A nanobody against a Burkholderiaceae DUF1871 domain-containing protein

Target, a DUF1871 domain-containing protein from Burkholderiaceae: MKRAFIGLDLEVKKVLLKEWDPIGVGASPEADDEYNSYVQGISRMLREEKTVDELYSYLRWIEVEHIGLDGDELHTRTVAHRLMNLDKATR

Starting nanobody, numbered sequentially rather than by an antibody scheme: EVQLQASGGGLVQAGGSLRLSCAASGSIFGPPVMAWYRQSPGKERELVAKSFGRRTNYADSVKGRFTISNDAAKNTVDLQMNSLKPEDTAVYYCNALVPRFSGGYFSVEDVWGQGTQVTVSS

Predicted structure:
Amino acid sequence: MKRAFIGLDLEVKKVLLKEWDPIGVGASPEADDEYNSYVQGISRMLREEKTVDELYSYLRWIEVEHIGLDGDELHTRTVAHRLMNLDKATR
Amino acid sequence: EVQLQASGGGLVQAGGSLRLSCAASGSIFGPPVMAWYRQSPGKERELVAKSFGRRTNYADSVKGRFTISNDAAKNTVDLQMNSLKPEDTAVYYCNALVPRFSGGYFSVEDVWGQGTQVTVSS
């Protein structure tokens, strides 16, 4: 059994799956792990206080180069801001 | 400072098999995009197989004979080469596109391994 996500990793996973979801897998149980491979890298970026522009560019790179989609630039920028606010939401 | 370590080349008779392996080491923020290329004498380097997260692409000339596989936990990519032909003779290179963050900017580092010779005799 692979390790389960907790804390920031879990919150990042939720945003990627429920809010970013560039493939459009939705809430399908078979695709729950679709974006898991990006979670720890993004959490690291947040802990290292990378900029929202860096995070946006990374998400766009995934969409275009990893997944092979054109993507939605405005939506992805909104998701980048949402991810950046995860730390601030903990106050 | 991501480095690629490739292995597995050699001499084999036509119809035979070889397995190439490539391991990425260093600090990686997420999965790189990994691929195998090859270059025959007098020709340009060409893509053989590319791994896109859960998807793969193959050059038409190797489709059905070669299989790329990755292990994201180990950051390795392997190329299983079956039914080898003399025209598969080339130097094979492992490649990774690695995310990099510097000076507040995102960029992609294009990392290459050392070539490994594959020779298929008739």

All structures and effects here were computed, not measured, and real binding may differ.

G104P was expected to weaken binding greatly. In CDR3 of the starting design, the initial baseline, Gly104 only grazed target Thr51 and Glu54, yet the mutant had no reliable pose. Proline restricts the backbone and lacks an amide hydrogen, and either property may have disturbed the loop.

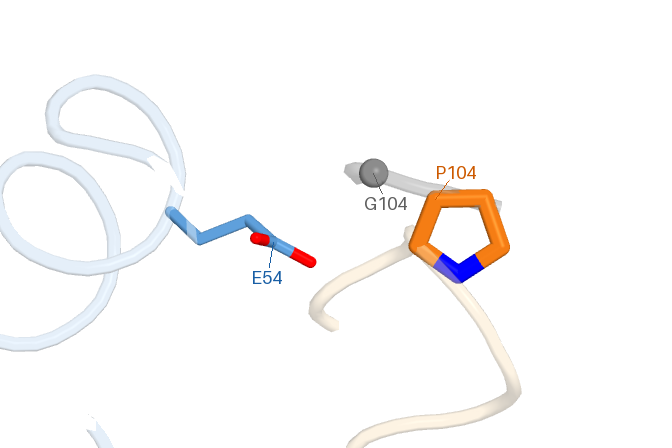
G104P near target Glu54, with the old side chain gray, the new one orange and target residues blue. The close-ups each come from a single predicted structure, whose polar contacts are dashed; the discussion ignores those that don't recur across predictions.

L97F+P99T+F106M was modeled next, and it appeared to impair binding severely. In CDR3, Leu97 had skimmed target Trp61, Pro99 had rested on Tyr58 and Trp61, and Phe106 on those rings and Ser57. No convincing complex formed, perhaps because this aromatic patch lost both a rigid proline and a flat partner.

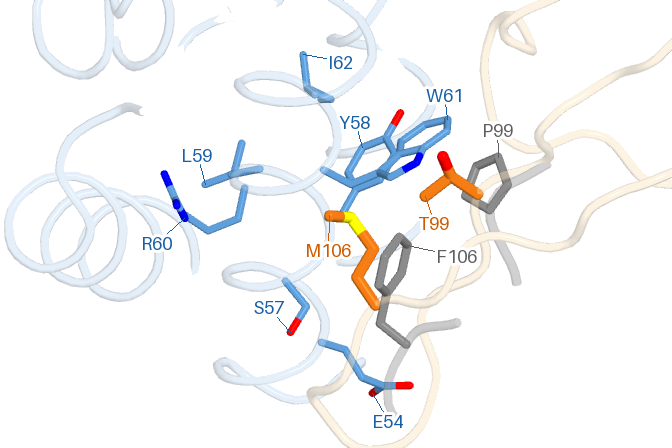
F106M and P99T overlaid on the baseline pose, with target Ser57, Tyr58 and Trp61.

The F52L+S102L+F106Y change seemed to hurt predicted binding badly. Phe52 in CDR2 had leaned on target His66, Ser102 had brushed target Glu54, and Phe106 gained a polar hydroxyl at the aromatic patch. The placement became too uncertain to identify a cause.

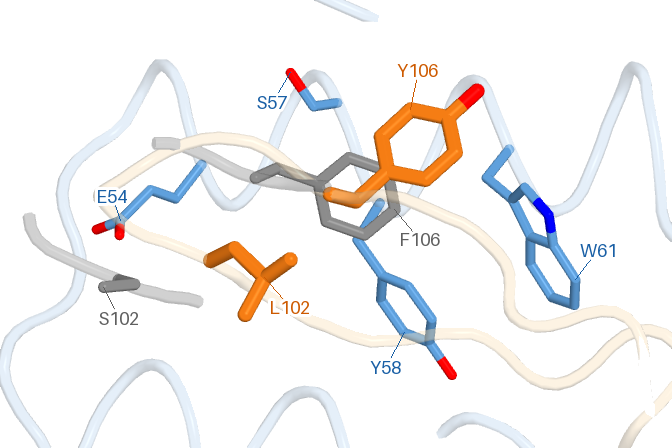
F106Y and S102L beside target Glu54, Ser57, Tyr58 and Trp61.

The R55L+L97K+Y105D variant was predicted to bind about as well as the baseline. Leu55 in CDR2 reached target Ile67, where arginine had held no lasting contact. Lys97 and Asp105 stayed at the fringes of target Trp61 and Glu54, which may explain why their charges were tolerated. The baseline stood.

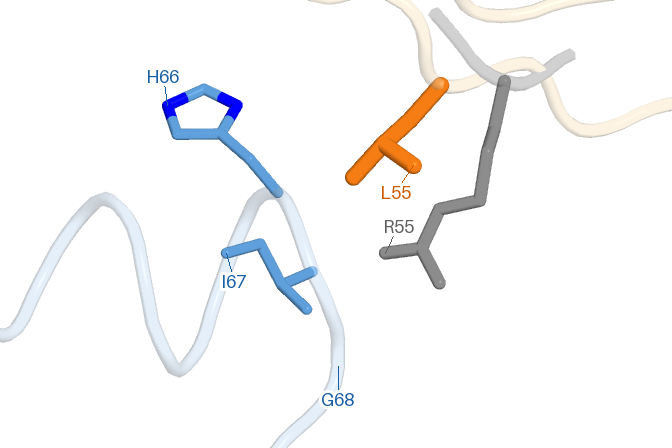
R55L beside target His66, Ile67 and Gly68.

V33I+G53L was expected to improve binding, and became the baseline. Ile33 in CDR1 kept valine's contacts with target Trp61 and His66 and added Glu65. Gly53 in CDR2 had hardly met target His66, whereas Leu53 packed against His66 and Ile67 and formed a backbone-to-backbone hydrogen bond with His66. Extra nonpolar coverage plausibly helped, though neither mutation was tested alone.

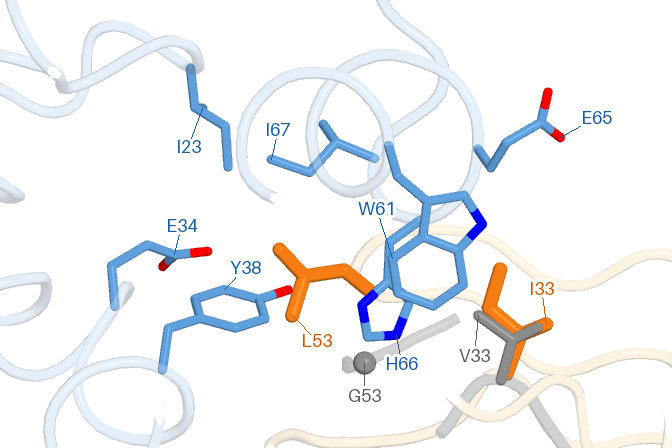
V33I and G53L with target Trp61, Glu65, His66 and Ile67.

Modeling L53G+R55M+F101Q suggested sharply impaired binding, with no dependable pose. It removed the new leucine and replaced Arg55, which had hydrogen-bonded to the backbone of target Ile67. It also put a polar amide where Phe101 in CDR3 had covered target Met45, Lys50, Glu54 and Tyr58. Losing nonpolar packing in both loops was a likely cause.

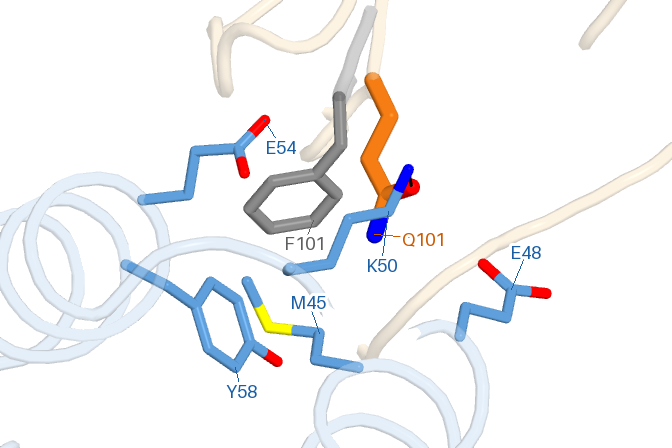
F101Q among target Met45, Lys50, Glu54 and Tyr58.

The P31A+P99A change seemed to do heavy damage to modeled binding. Pro31 in CDR1 had packed on target Ser37, Tyr38 and His66, while Ala31 made only a backbone hydrogen bond to His66. Ala99 still touched target Tyr58 and Trp61, and binder Phe29 gained a backbone hydrogen bond to Tyr58. Those bonds apparently could not replace the prolines' packing or stiffness.

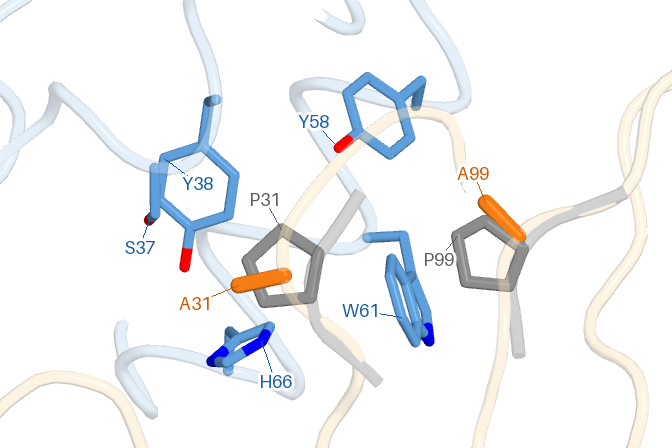
P31A and P99A with target Ser37, Tyr38, Tyr58, Trp61 and His66.

For I33V+S102R+Y105S, the prediction was weaker binding. Val33 kept isoleucine's partners, Ser105 kept a backbone hydrogen bond to target Glu54, and Arg102 found no stable partner. Binder Lys50 gained a salt bridge to target Glu65 and Phe52 packed more widely, but Ser27 lost its hydrogen bond to target Arg44 and Phe29 left target Lys50. These mixed changes gave no clear explanation.

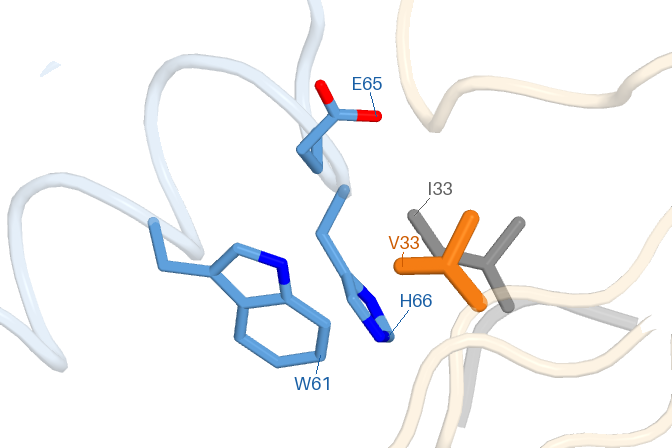
I33V beside target Trp61, Glu65 and His66.

P32G+L53F+F106W was expected to weaken binding drastically, and gave no trustworthy pose. Pro32 had only skirted target His66, but glycine may have loosened CDR1. The larger rings may also have crowded the sites of Leu53, against target His66 and Ile67, and Phe106, against target Ser57, Tyr58 and Trp61.

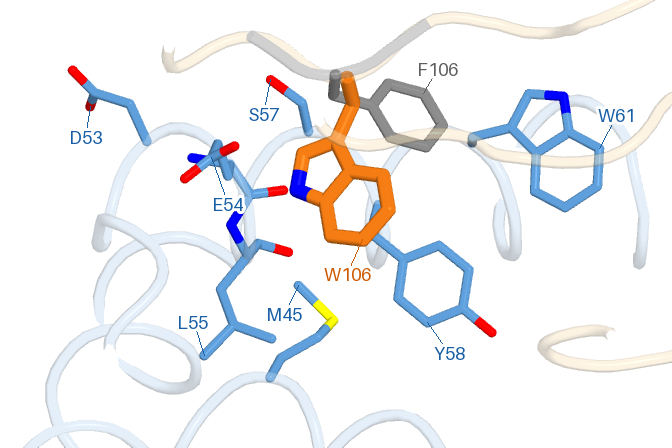
F106W overlaid on the baseline pose, with target Ser57, Tyr58 and Trp61.

F52L was modeled alone, and it appeared to enhance binding, so it joined the baseline. Phe52 had packed on target His66, while Leu52 only brushed Glu65 and His66. Binder Phe29 gained target Gly41 and left target Lys50, and Ser27 lost its bond to target Arg44. The smaller side chain may have let the nanobody settle differently. The result also suggested that F52L was not by itself behind the earlier loss with S102L and F106Y.

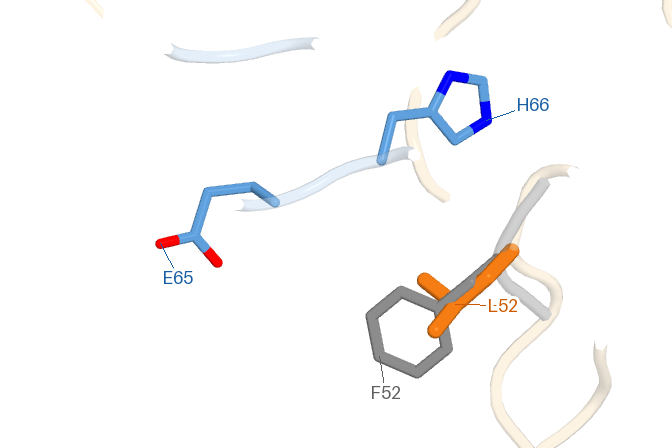
F52L beside target Glu65 and His66.

The F29P+P31E+P99V change seemed to hurt greatly, leaving no credible modeled complex. Phe29 in CDR1 had lain along target Gly41, Arg44 and Met45, and Pro31 and Pro99 against the target's aromatic residues. Adding one proline and removing two probably reshaped the loops, and glutamate brought a charge to a largely uncharged patch.

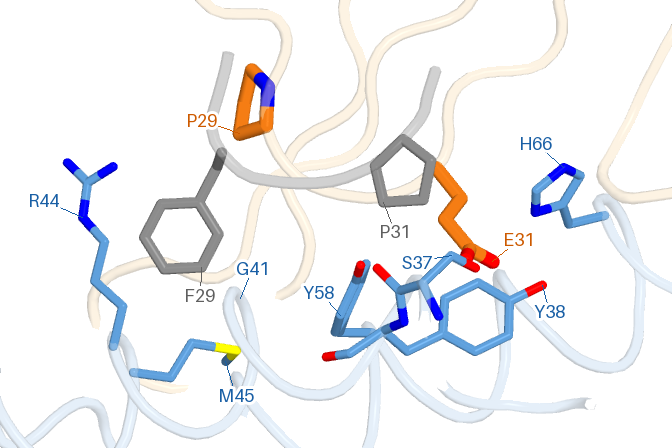
P31E and F29P overlaid on the baseline pose, with target Tyr38, Gly41, Arg44 and Met45.

The L53S+F106L variant was predicted to bind less well. Ser53 kept the backbone bond to target His66 and the contacts with His66 and Ile67, but lost leucine's reach to Tyr38. Leu106 touched the same residues as phenylalanine. Binder Pro31 and Pro32 gained backbone hydrogen bonds to target His66, which apparently did not offset the smaller nonpolar surface.

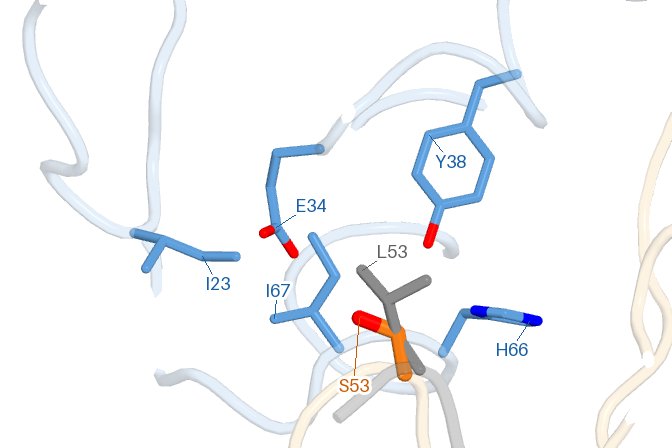
L53S with target Tyr38, His66 and Ile67.

G104R+Y105R+F106G was expected to weaken binding severely, and no pose was well supported. Gly104 and Tyr105 had only light contact around target Glu54, so the likelier cost was stripping Phe106 from target Ser57, Tyr58 and Trp61. The adjacent arginines could also have disturbed CDR3.

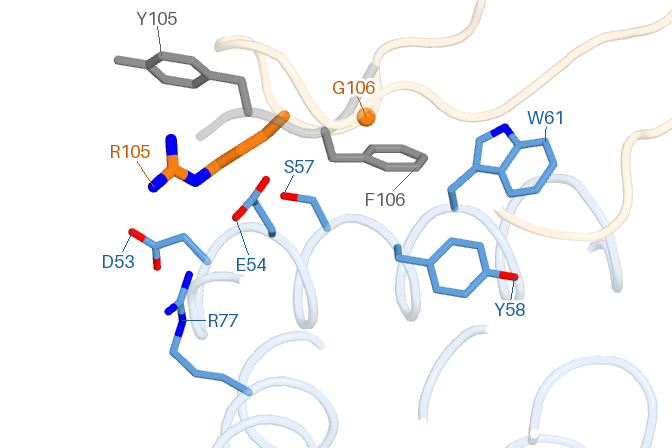
F106G and Y105R overlaid on the baseline pose, with target Glu54, Ser57, Tyr58 and Trp61.

In the model, R55S+L97N+F101L appeared to enhance binding, and all three were carried forward. Ser55 gave up arginine's hydrogen bond to the target Ile67 backbone, and Asn97 remained at the edge of target Trp61. Leu101 kept target Met45 and Lys50 but released Glu54 and Tyr58. Leucine could suit methionine and the carbon stem of lysine, but the contacts did not explain the gain.

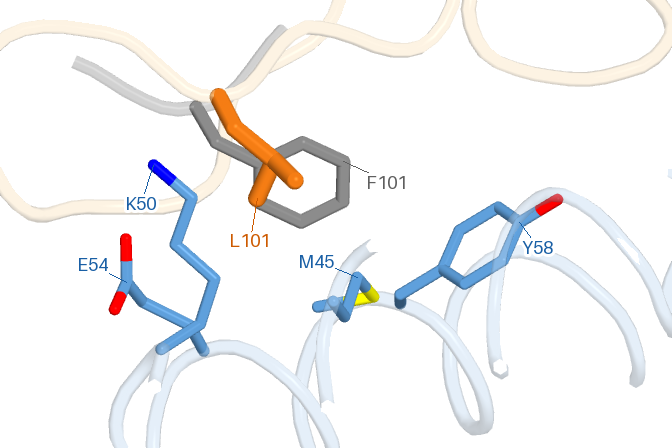
F101L with target Met45, Lys50, Glu54 and Tyr58.

The F29L+I33V+Y105A change seemed to help predicted binding, and became the baseline. Leu29 retained phenylalanine's contacts with target Gly41, Met45 and Tyr58. Val33 let go of target Glu65, and Ala105 lost the backbone bond to target Glu54. Elsewhere, Pro32 and Gly104 gained backbone hydrogen bonds to target His66 and Lys50 respectively, Leu101 reached target Arg44, and Phe106 left target Trp61. Trimming bulk may have let the loops seat better.

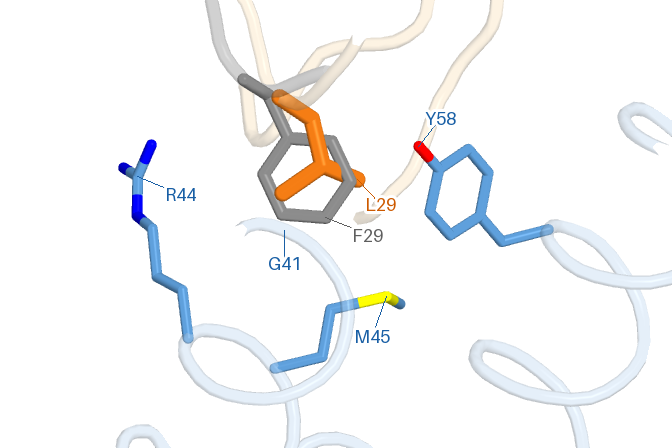
F29L with target Gly41, Arg44, Met45 and Tyr58.

With S27E+L52Y+G104W, computed binding was worse. Glu27 in CDR1 turned a glancing contact with target Arg44 into a salt bridge, and Tyr52 packed on target Ile67 and Gly68, which leucine had only skimmed. Binder Val33 regained target Glu65. However, Trp104 lost the backbone bond to target Lys50, and Leu53 stopped packing on target His66. The large rings may have displaced more useful contacts.

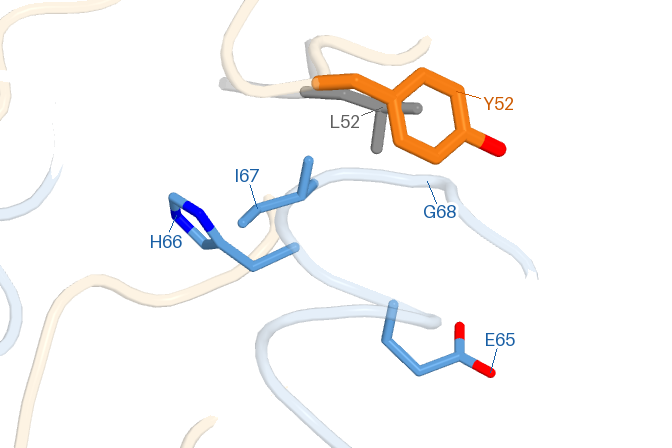
L52Y with target Glu65, His66, Ile67 and Gly68.

G104V was expected to leave binding about as it was, and was not kept. Val104 preserved the backbone hydrogen bond to target Lys50. The position therefore did not seem to require glycine, and proline's earlier effect probably reflected its peculiar backbone.

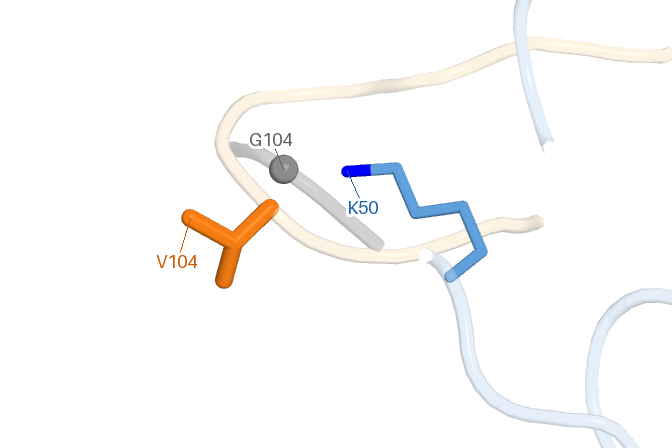
G104V beside target Lys50.

F106Y was modeled alone, and it appeared to impair binding. Phe106 had packed on target Met45, Glu54, Ser57 and Tyr58, with a backbone hydrogen bond to Glu54. The pose shifted, and Tyr106 lay on target Arg60, Trp61, Val64 and Glu65, hydrogen-bonding to Glu65, as did binder Asn97. Leu101 moved from target Arg44 and Lys50 to Ser57 and Tyr58, and Pro32 lost its bond to target His66. The original site probably accommodated the hydroxyl poorly.

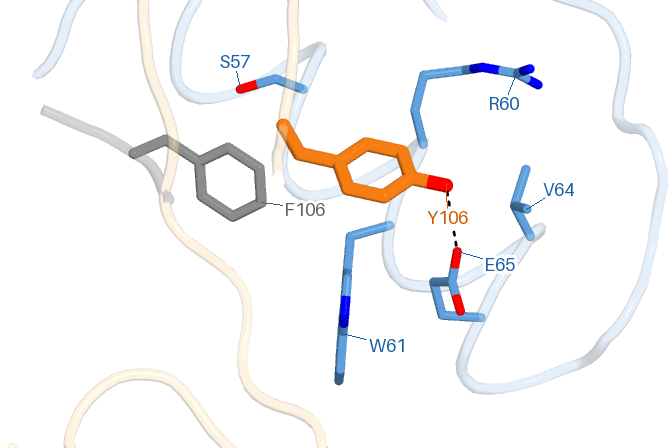
F106Y with the old binder overlaid on the new pose, beside target Arg60, Trp61, Val64 and Glu65.

The G30R+R54Y+L101V change seemed to hurt predicted binding greatly, and the nanobody had no reliable placement. Binder Arg54 in CDR2 had packed on target Ile23 and formed a salt bridge with Glu34, which tyrosine could not reproduce. Arginine added bulk where Gly30 had grazed target Tyr58, and valine shortened the reach of Leu101 toward target Arg44, Met45 and Lys50. Any of these could have contributed.

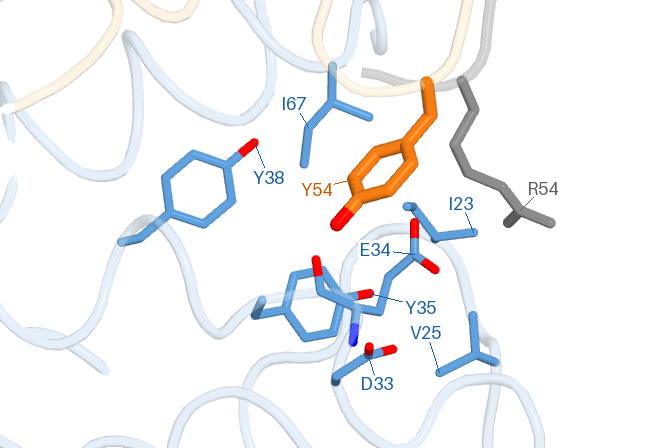
R54Y overlaid on the baseline pose, with target Ile23, Asp33 and Glu34.

The best design was the baseline reached with F29L+I33V+Y105A. Relative to the start it carried F29L+F52L+G53L+R55S+L97N+F101L+Y105A, with position 33 back to valine. It had a confidently modeled interface and was predicted to bind far better.

Its sequence: EVQLQASGGGLVQAGGSLRLSCAASGSILGPPVMAWYRQSPGKERELVAKSLLRSTNYADSVKGRFTISNDAAKNTVDLQMNSLKPEDTAVYYCNANVPRLSGGAFSVEDVWGQGTQVTVSS

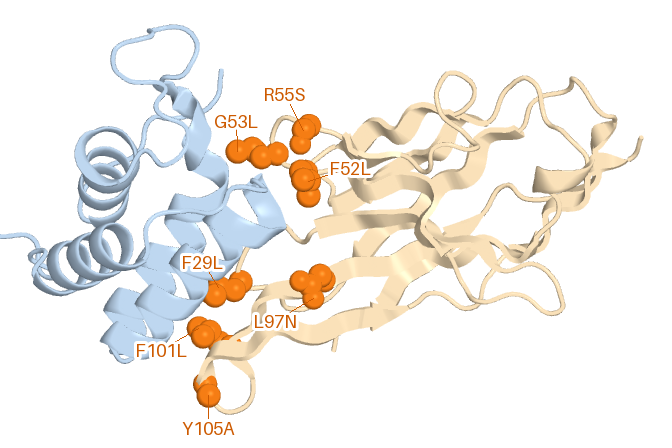
The final complex, with the target pale blue, the nanobody pale orange and side chains that differ from the start as orange spheres.

Overall, the predictions favored compact nonpolar side chains over the target's helices. Binder Pro31, Val33, Pro99 and Val108 covered the patch of target Tyr38, Tyr58, Trp61 and His66, with Asn97 hydrogen-bonding to Trp61. Leu29 and Leu101 met at target Met45, and Leu53 lay on target His66 and Ile67. Position 106 did best as phenylalanine, against target Ser57 and Tyr58, and position 52 as leucine. Binder Arg54 supplied a positive charge for target Glu34, while the backbones of Pro32, Leu53, Gly104 and Phe106 provided hydrogen bonds. Positions 55, 97 and 105 tolerated varied chemistry.

The predictions argued most directly against proline at 104 and tyrosine at 106. On evidence from combined mutations only, they also disfavored replacing the prolines at 31, 32 and 99, Leu53 or Arg54, other substitutions at 106, a polar residue at 101, and large rings at 52 and 104. They favored preserving loop shape and nonpolar fit over adding hydrogen bonds or salt bridges at their expense.